Target, a tautomerase from Mycobacterium bohemicum: MNSIGGVDNIDRGAHRAGAGPLQDEDVEANHVANYARKLSVSPLAARRSLTEADAMPLMRVTLTPGAFGDAQKARLVGALTEAACSAESVPDRPESRMRALVLLQELAPESFYSAGVSADAAVAGVFIDWQVSTGVLDGARKEQFAQDLQRAAESAADAPGDRMVVTSCVIHEVPEGQWAQNGAIRRLPEAASMAGFEHLTPIASHR

Starting nanobody binder, numbered sequentially rather than by an antibody scheme: DVQLQASGGGSVQAGGSLRLSCVASQNLPDNSSLGWYRQVPGSQRERVALIRYGITLYAGSVEGRFTISRDNAKNSIYLQMNNLKPEDSAVYYCRAVTLNIYWGQGTQVTVSS

The two are predicted to dock like this:
């Protein structure tokens, strides 16, 4: 992959020559270039990966108010990304992993209720709507994700908190022909092939 | 360029323990995804354990028996494997994901009945 910015190869643990250390707060005016640089892909490859109609893990994650600070949110999203990539067998390549998307939303104060009463202070809640093509997940993969989710939420919610950690994930299996991405209809055989869903490969390929 | 060196494999009887180590040739960013994967001949590599930002994830088959940890001062990750079972026999690989993806060479773990 060409270097981000077109001048130098970017070292994985530090940036070379005049670029200084990698920082999350790098110039926002060029979001695609900054994003591609963090993933060691060219800006063109980043644009193609995000704009093509490819299979991608897509999770809408809703957090209860005040349960997770900014650093905790980053850690939670990172762990959920690893869990989703594992569950969907996303190929171990930066281009494929950049398609693992999380839409993160924190509820406003006074917007989370249990039994008809406000529960903001009592619960560190992580609620996920996970869209996936029908046939990508089997029962074992769903079970592993549920375990990963609970562990990630408990770890991210911080050990000294008084809140109960609550998780819920609804898996929305989307039938062939019912999911449009970037102007095209997603097809399971095509999406599986492009995303490299190895668990859909015939048993003989285990050799 | 990051090199990962895995070690600590060997043969043990069922119920035994092993500790795998993986040393990186340079410091890895705090947000790196570091993990252990295993493979038996004819199968795909499977995730065994992963640590990112201090959060650990485990395969269900090893939960409660295996522990992944990271020592930033030594640029190392470890896999403590307790109560080993014959089905844990595999080649174990460490992996680091930073801006790029790096794999160590495998280390064999063999658990006899």

All structures and outcomes here are computed rather than measured, so real binding may differ.

## Trial 1: N100R

Problem: Is N100R, in the binder's CDR3, predicted to push affinity up or down?

Solution: Neither direction, it seems. Asn100 only grazes target Ser40, and arginine finds no steady partner, suggesting that this position contributes little. The starting design remains the parent sequence, the best so far, on which each mutation is made.

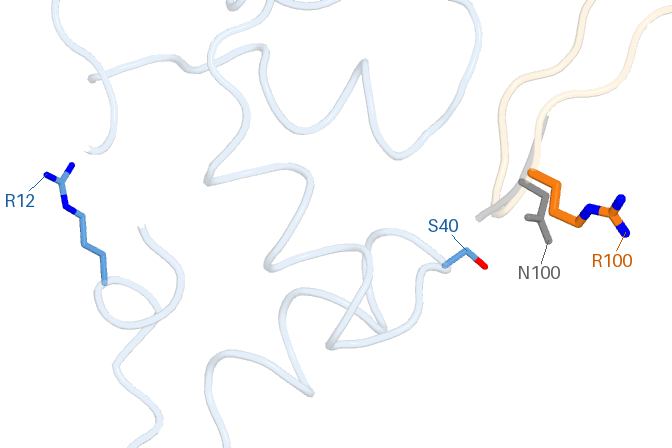
N100R near target Arg12 and Ser40, with the old side chain gray, the new one orange and target residues blue. The close-ups each come from a single predicted structure, whose polar contacts are dashed; the text follows the consensus of the predictions, so the two can differ.

## Trial 2: R52V

Problem: State whether R52V, in CDR2, is predicted to be favourable or unfavourable for binding.

Solution: Favourable. Arg52 forms a salt bridge with target Glu82 but lies near the target's positive Arg97. Valine sits against target Gly78 and Ala79. Less repulsion and a compact fit may outweigh losing both the bridge and binder Leu99's backbone hydrogen bond to target Ser40. R52V joins the parent sequence.

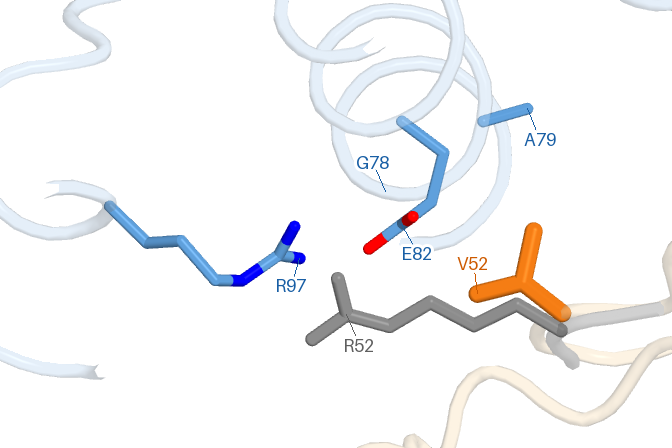
R52V with target Gly78, Ala79, Glu82 and Arg97.

## Trial 3: S33H

Problem: Is S33H, in CDR1, a gain or a loss for predicted binding?

Solution: Seemingly neither; a wash. Like serine, histidine touches and hydrogen-bonds to target Glu82, and it also reaches Gly78. Hydrogen bonds gained elsewhere, alongside a lost packing contact, bring no clear advantage. Ser33 stays.

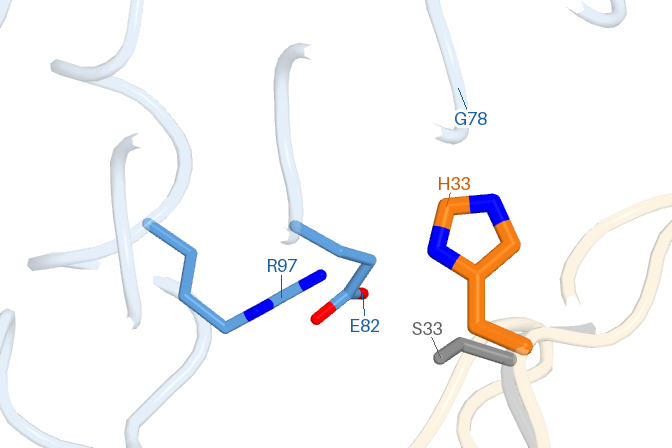
S33H with target Gly78, Glu82 and Arg97.

## Trial 4: S33V

Problem: Is the S33V variant expected to bind less or more avidly than the parent sequence?

Solution: Less avidly. Valine still touches target Glu82 but cannot hydrogen-bond to it, and binder Leu50, Tyr53 and Val97 lose packing contacts. Since serine and histidine fare alike, a hydrogen-bond donor probably matters here.

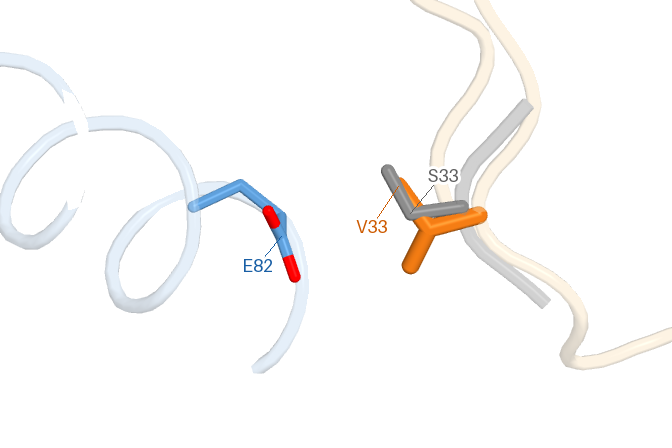
S33V beside target Glu82.

## Trial 5: I101H

Problem: If we swap in I101H, in CDR3, does the modelled binder hold on any differently?

Solution: Not really; same as before. Ile101 rests against target Asp92 and Arg93. Histidine keeps these contacts, reaches target Arg97 and hydrogen-bonds to Asp92. Binder Arg95 loses its salt bridge to target Glu82, perhaps offsetting the gains. Ile101 stays.

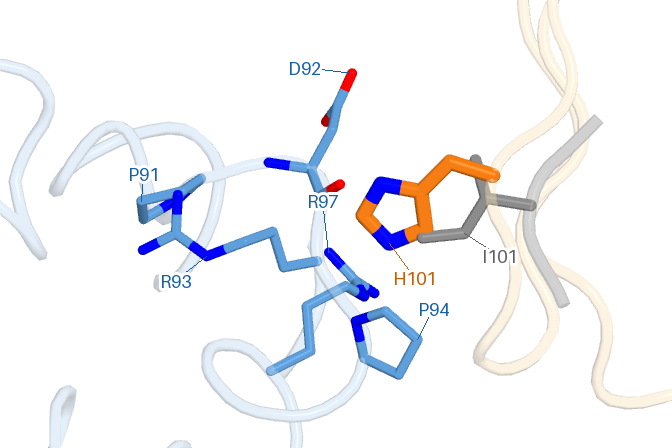
I101H with target Asp92, Arg93, Pro94 and Arg97.

## Trial 6: V52W

Problem: Rank V52W against the parent sequence: which is predicted to bind more strongly?

Solution: The parent sequence, by far. Val52 fits against Gly78 and Ala79 on a target helix, whereas the tryptophan variant cannot be placed reliably. A rigid double ring is probably too bulky for a site that accommodates flexible arginine.

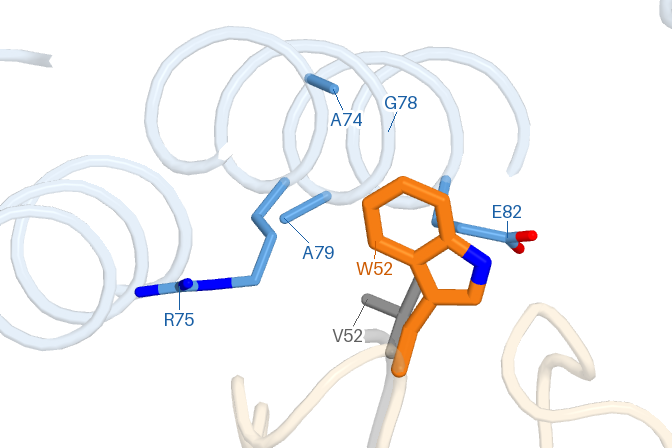
V52W with target Arg75, Gly78, Ala79 and Glu82.

## Trial 7: L99F

Problem: Does L99F, in CDR3, move computed affinity up or down?

Solution: Neither way, apparently. Leucine lies against target Lys38, and phenylalanine adds Leu39, while binder Arg95 loses its bridge to target Glu82. Either hydrophobic side chain seems acceptable, and Leu99 is retained.

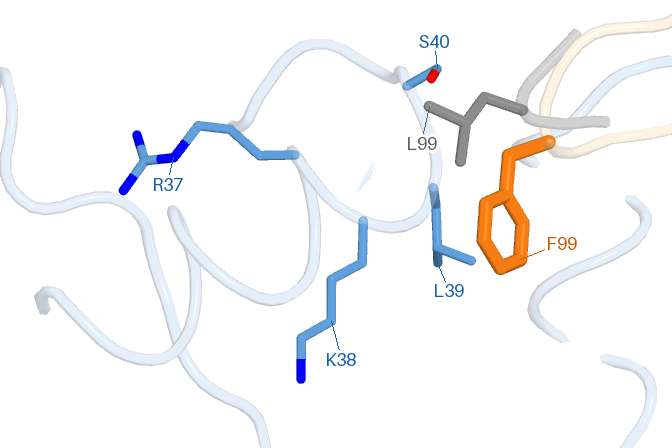
L99F with target Arg37, Lys38, Leu39 and Ser40.

## Trial 8: Y53I

Problem: State whether Y53I, in CDR2, is favourable or unfavourable for modelled binding.

Solution: Strongly unfavourable. Tyr53 contacts target Ala74 and Arg75, with a backbone hydrogen bond to the latter. The variant has no dependable bound arrangement, so its contacts cannot explain the loss. Isoleucine's branching near the backbone may suit this loop poorly.

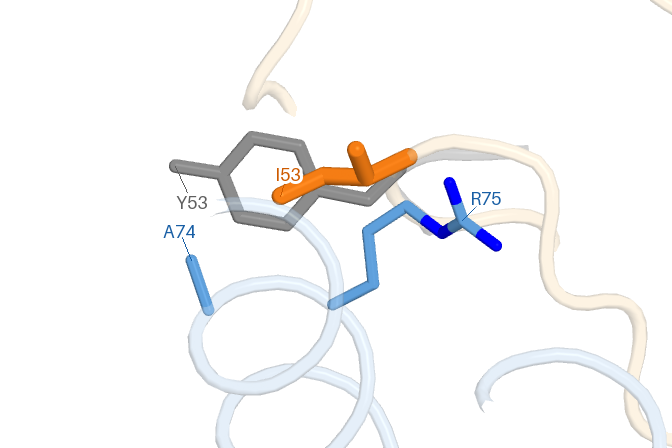
Y53I with target Ala74 and Arg75.

## Trial 9: L57W

Problem: Would you expect L57W, in CDR2, to be a gain or a loss for binding?

Solution: Seemingly a large loss, as predicted. Leu57 nestles against target Asp148 and Arg151, but with tryptophan the binder's placement becomes uncertain. The larger ring may crowd this target helix.

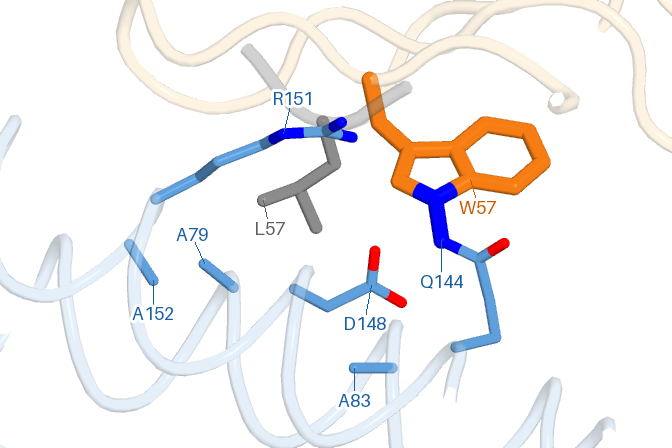
L57W with target Ala79, Ala83, Asp148 and Arg151.

## Trial 10: I101E

Problem: Is the I101E variant predicted to bind less or more avidly than the parent sequence?

Solution: Far less avidly. Isoleucine packs against target Asp92 and Arg93, whereas glutamate yields no convincing complex. Because polar histidine is tolerated, repulsion from Asp92 is a likelier cause than polarity alone.

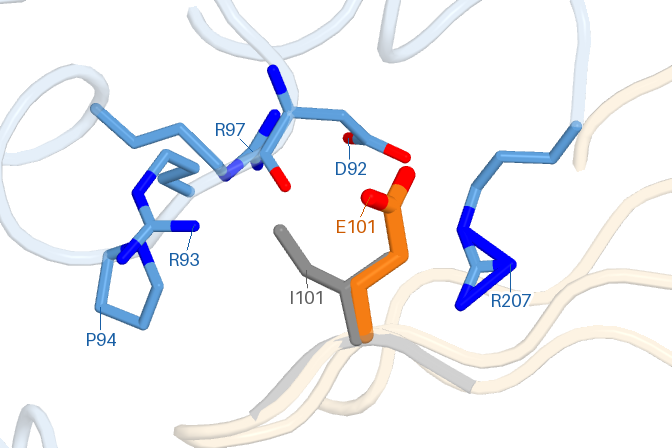
I101E laid onto the parent sequence's pose, with target Asp92, Arg93, Pro94 and Arg97.

## Trial 11: Y58F

Problem: With Y58F in CDR2, is the binder expected to hold onto the target any differently?

Solution: Not noticeably. Both residues lean on target Arg151 and make a backbone hydrogen bond to Gln144. The tyrosine hydroxyl appears dispensable, but removing it offers no advantage, so Tyr58 stays.

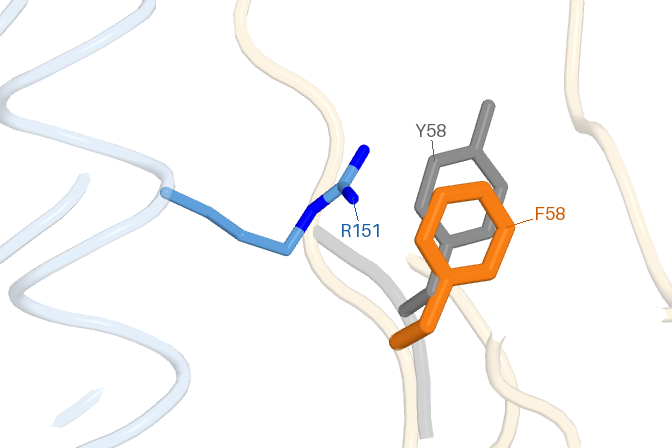
Y58F beside target Arg151.

## Trial 12: Y53D

Problem: Rank Y53D against the parent sequence: which has the stronger predicted binding?

Solution: The variant appears stronger. Aspartate still touches target Arg75, though it gives up tyrosine's backbone hydrogen bond there and the contact with Ala74. Elsewhere, binder Trp103 gains a hydrogen bond to target Asp92, but that also appears in neutral trials. A negative charge near Arg75 may help, although no salt bridge is modelled. Y53D joins R52V in the parent sequence.

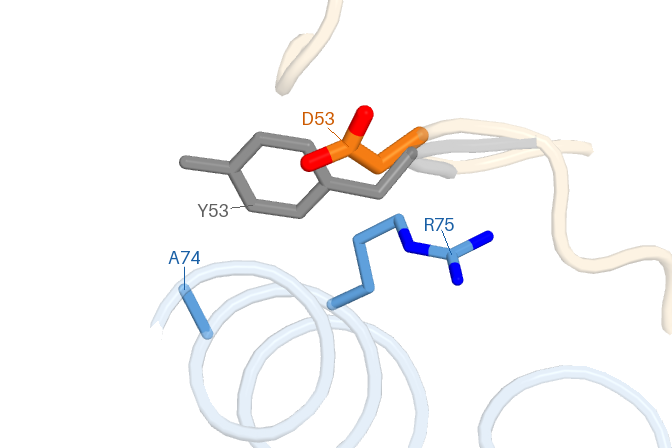
Y53D with target Ala74 and Arg75.

## Trial 13: D53W

Problem: Does D53W push predicted affinity up or down?

Solution: Down, sharply. Tryptophan keeps the contact with target Arg75 and restores the backbone hydrogen bond, while binder Ile101 loses touch with target Pro94. These changes hardly explain so large a drop; added bulk and lost charge may contribute.

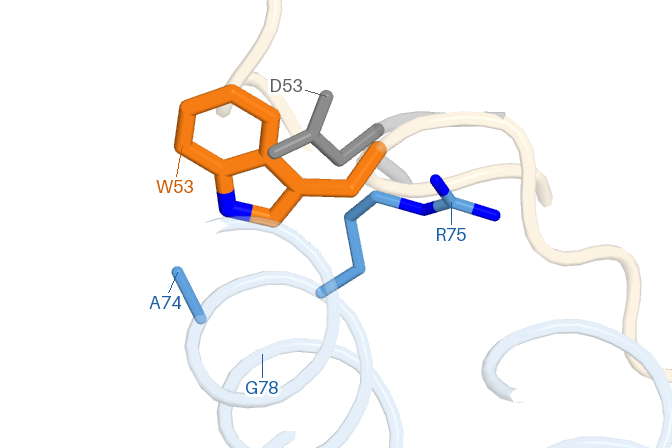
D53W with target Ala74, Arg75 and Gly78.

## Trial 14: T56D

Problem: State whether T56D, in CDR2, is favourable or unfavourable for computed binding.

Solution: Neither; it looks neutral. Threonine's side-chain hydrogen bond to target Arg151 becomes a salt bridge, and the backbone hydrogen bond persists. Either small polar residue seems to serve this arginine, and Thr56 stays.

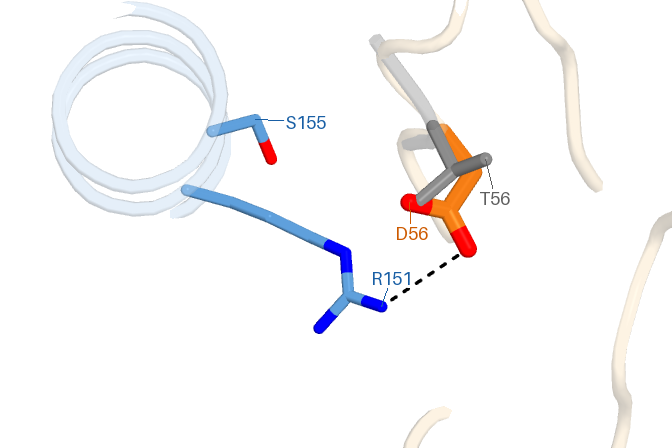
T56D with target Arg151 and Ser155.

## Trial 15: I101D

Problem: Is I101D a predicted gain or loss for binding?

Solution: Seemingly a heavy loss. Ile101 now contacts target Asp92, Arg93, Pro94 and Arg97. Aspartate keeps only Asp92, bringing like charges together, and binder Arg95 loses its bridge to target Glu82. As with glutamate, repulsion is a plausible cause, here compounded by reduced packing.

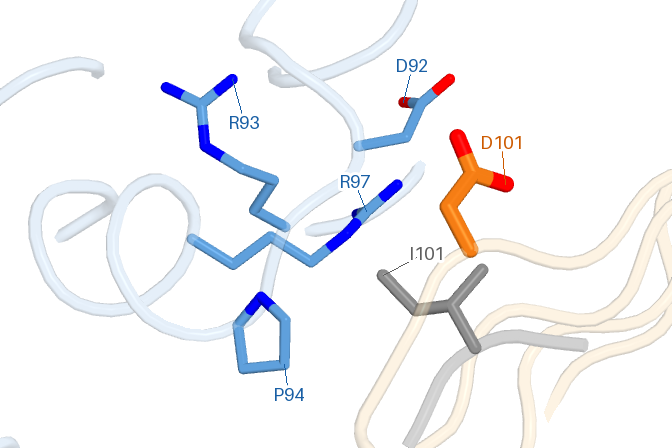
I101D with target Asp92, Arg93, Pro94 and Arg97.

## Trial 16: D53T

Problem: Is the D53T variant modelled as binding less or more avidly than the parent sequence?

Solution: Less avidly. Threonine keeps the packing against target Arg75 and adds hydrogen bonds to it, while binder Trp103 loses its bond to target Asp92. Aspartate's charge may be worth more than the added bonds, or threonine's branching, like isoleucine's, may fit poorly.

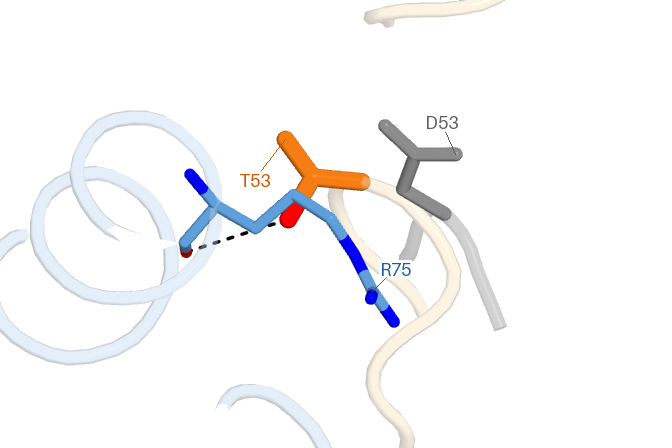
D53T beside target Arg75.

## Trial 17: T56W

Problem: If we swap in T56W, does the binder's predicted hold change?

Solution: Yes, it loses much of its hold. Tryptophan only brushes target Arg151, forfeiting threonine's backbone and side-chain hydrogen bonds, and binder Tyr58 also loses contact with that arginine. Since aspartate is tolerated, this site probably needs a small hydrogen-bond acceptor.

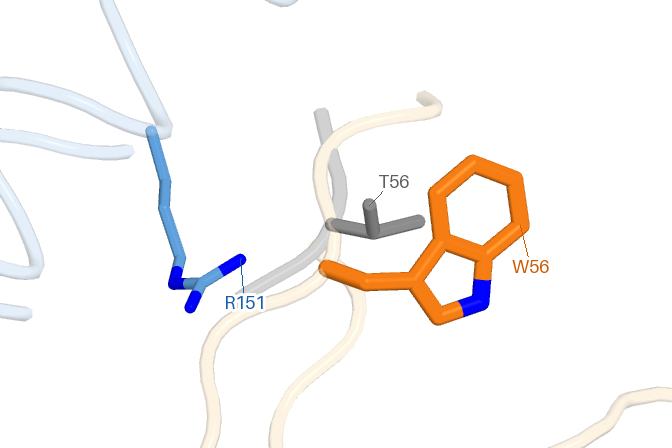
T56W beside target Arg151.

## What the predictions favour

The best design carries R52V and Y53D: DVQLQASGGGSVQAGGSLRLSCVASQNLPDNSSLGWYRQVPGSQRERVALIVDGITLYAGSVEGRFTISRDNAKNSIYLQMNNLKPEDSAVYYCRAVTLNIYWGQGTQVTVSS

It is predicted to bind far better than the starting design, with moderate confidence in the modelled interface.

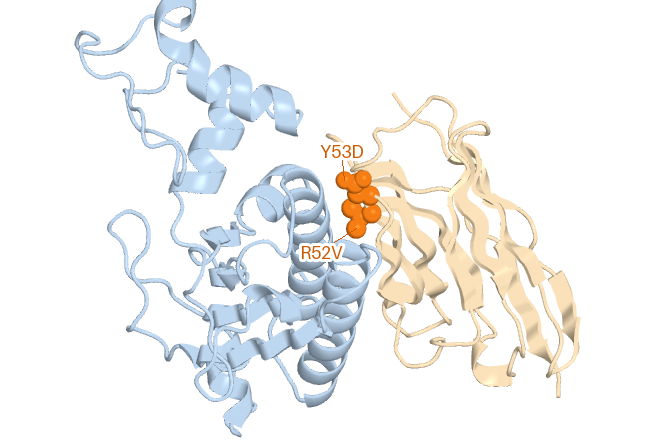
The final complex, with the target pale blue, the binder pale orange and the mutated side chains Val52 and Asp53 as orange spheres.

CDR2 carries much of the interface. The predictions favour compact valine at binder position 52, against target Gly78 and Ala79, and aspartate at 53, beside target Arg75. Around target Arg151, they favour a small polar residue at 56, leucine at 57 and an aromatic ring at 58. Elsewhere, they favour a hydrogen-bond donor at 33 for target Glu82, and isoleucine or histidine at 101 against the target's Asp92 loop. Positions 99 and 100 tolerate the mutations tried.

Binder Ile55 adds hydrophobic packing, and binder Arg47, Glu63 and Arg95 add salt bridges, though no trial mutates them. The predictions argue against tryptophan at 52, 53, 56 or 57, isoleucine or threonine at 53, valine at 33, and a negative charge at 101.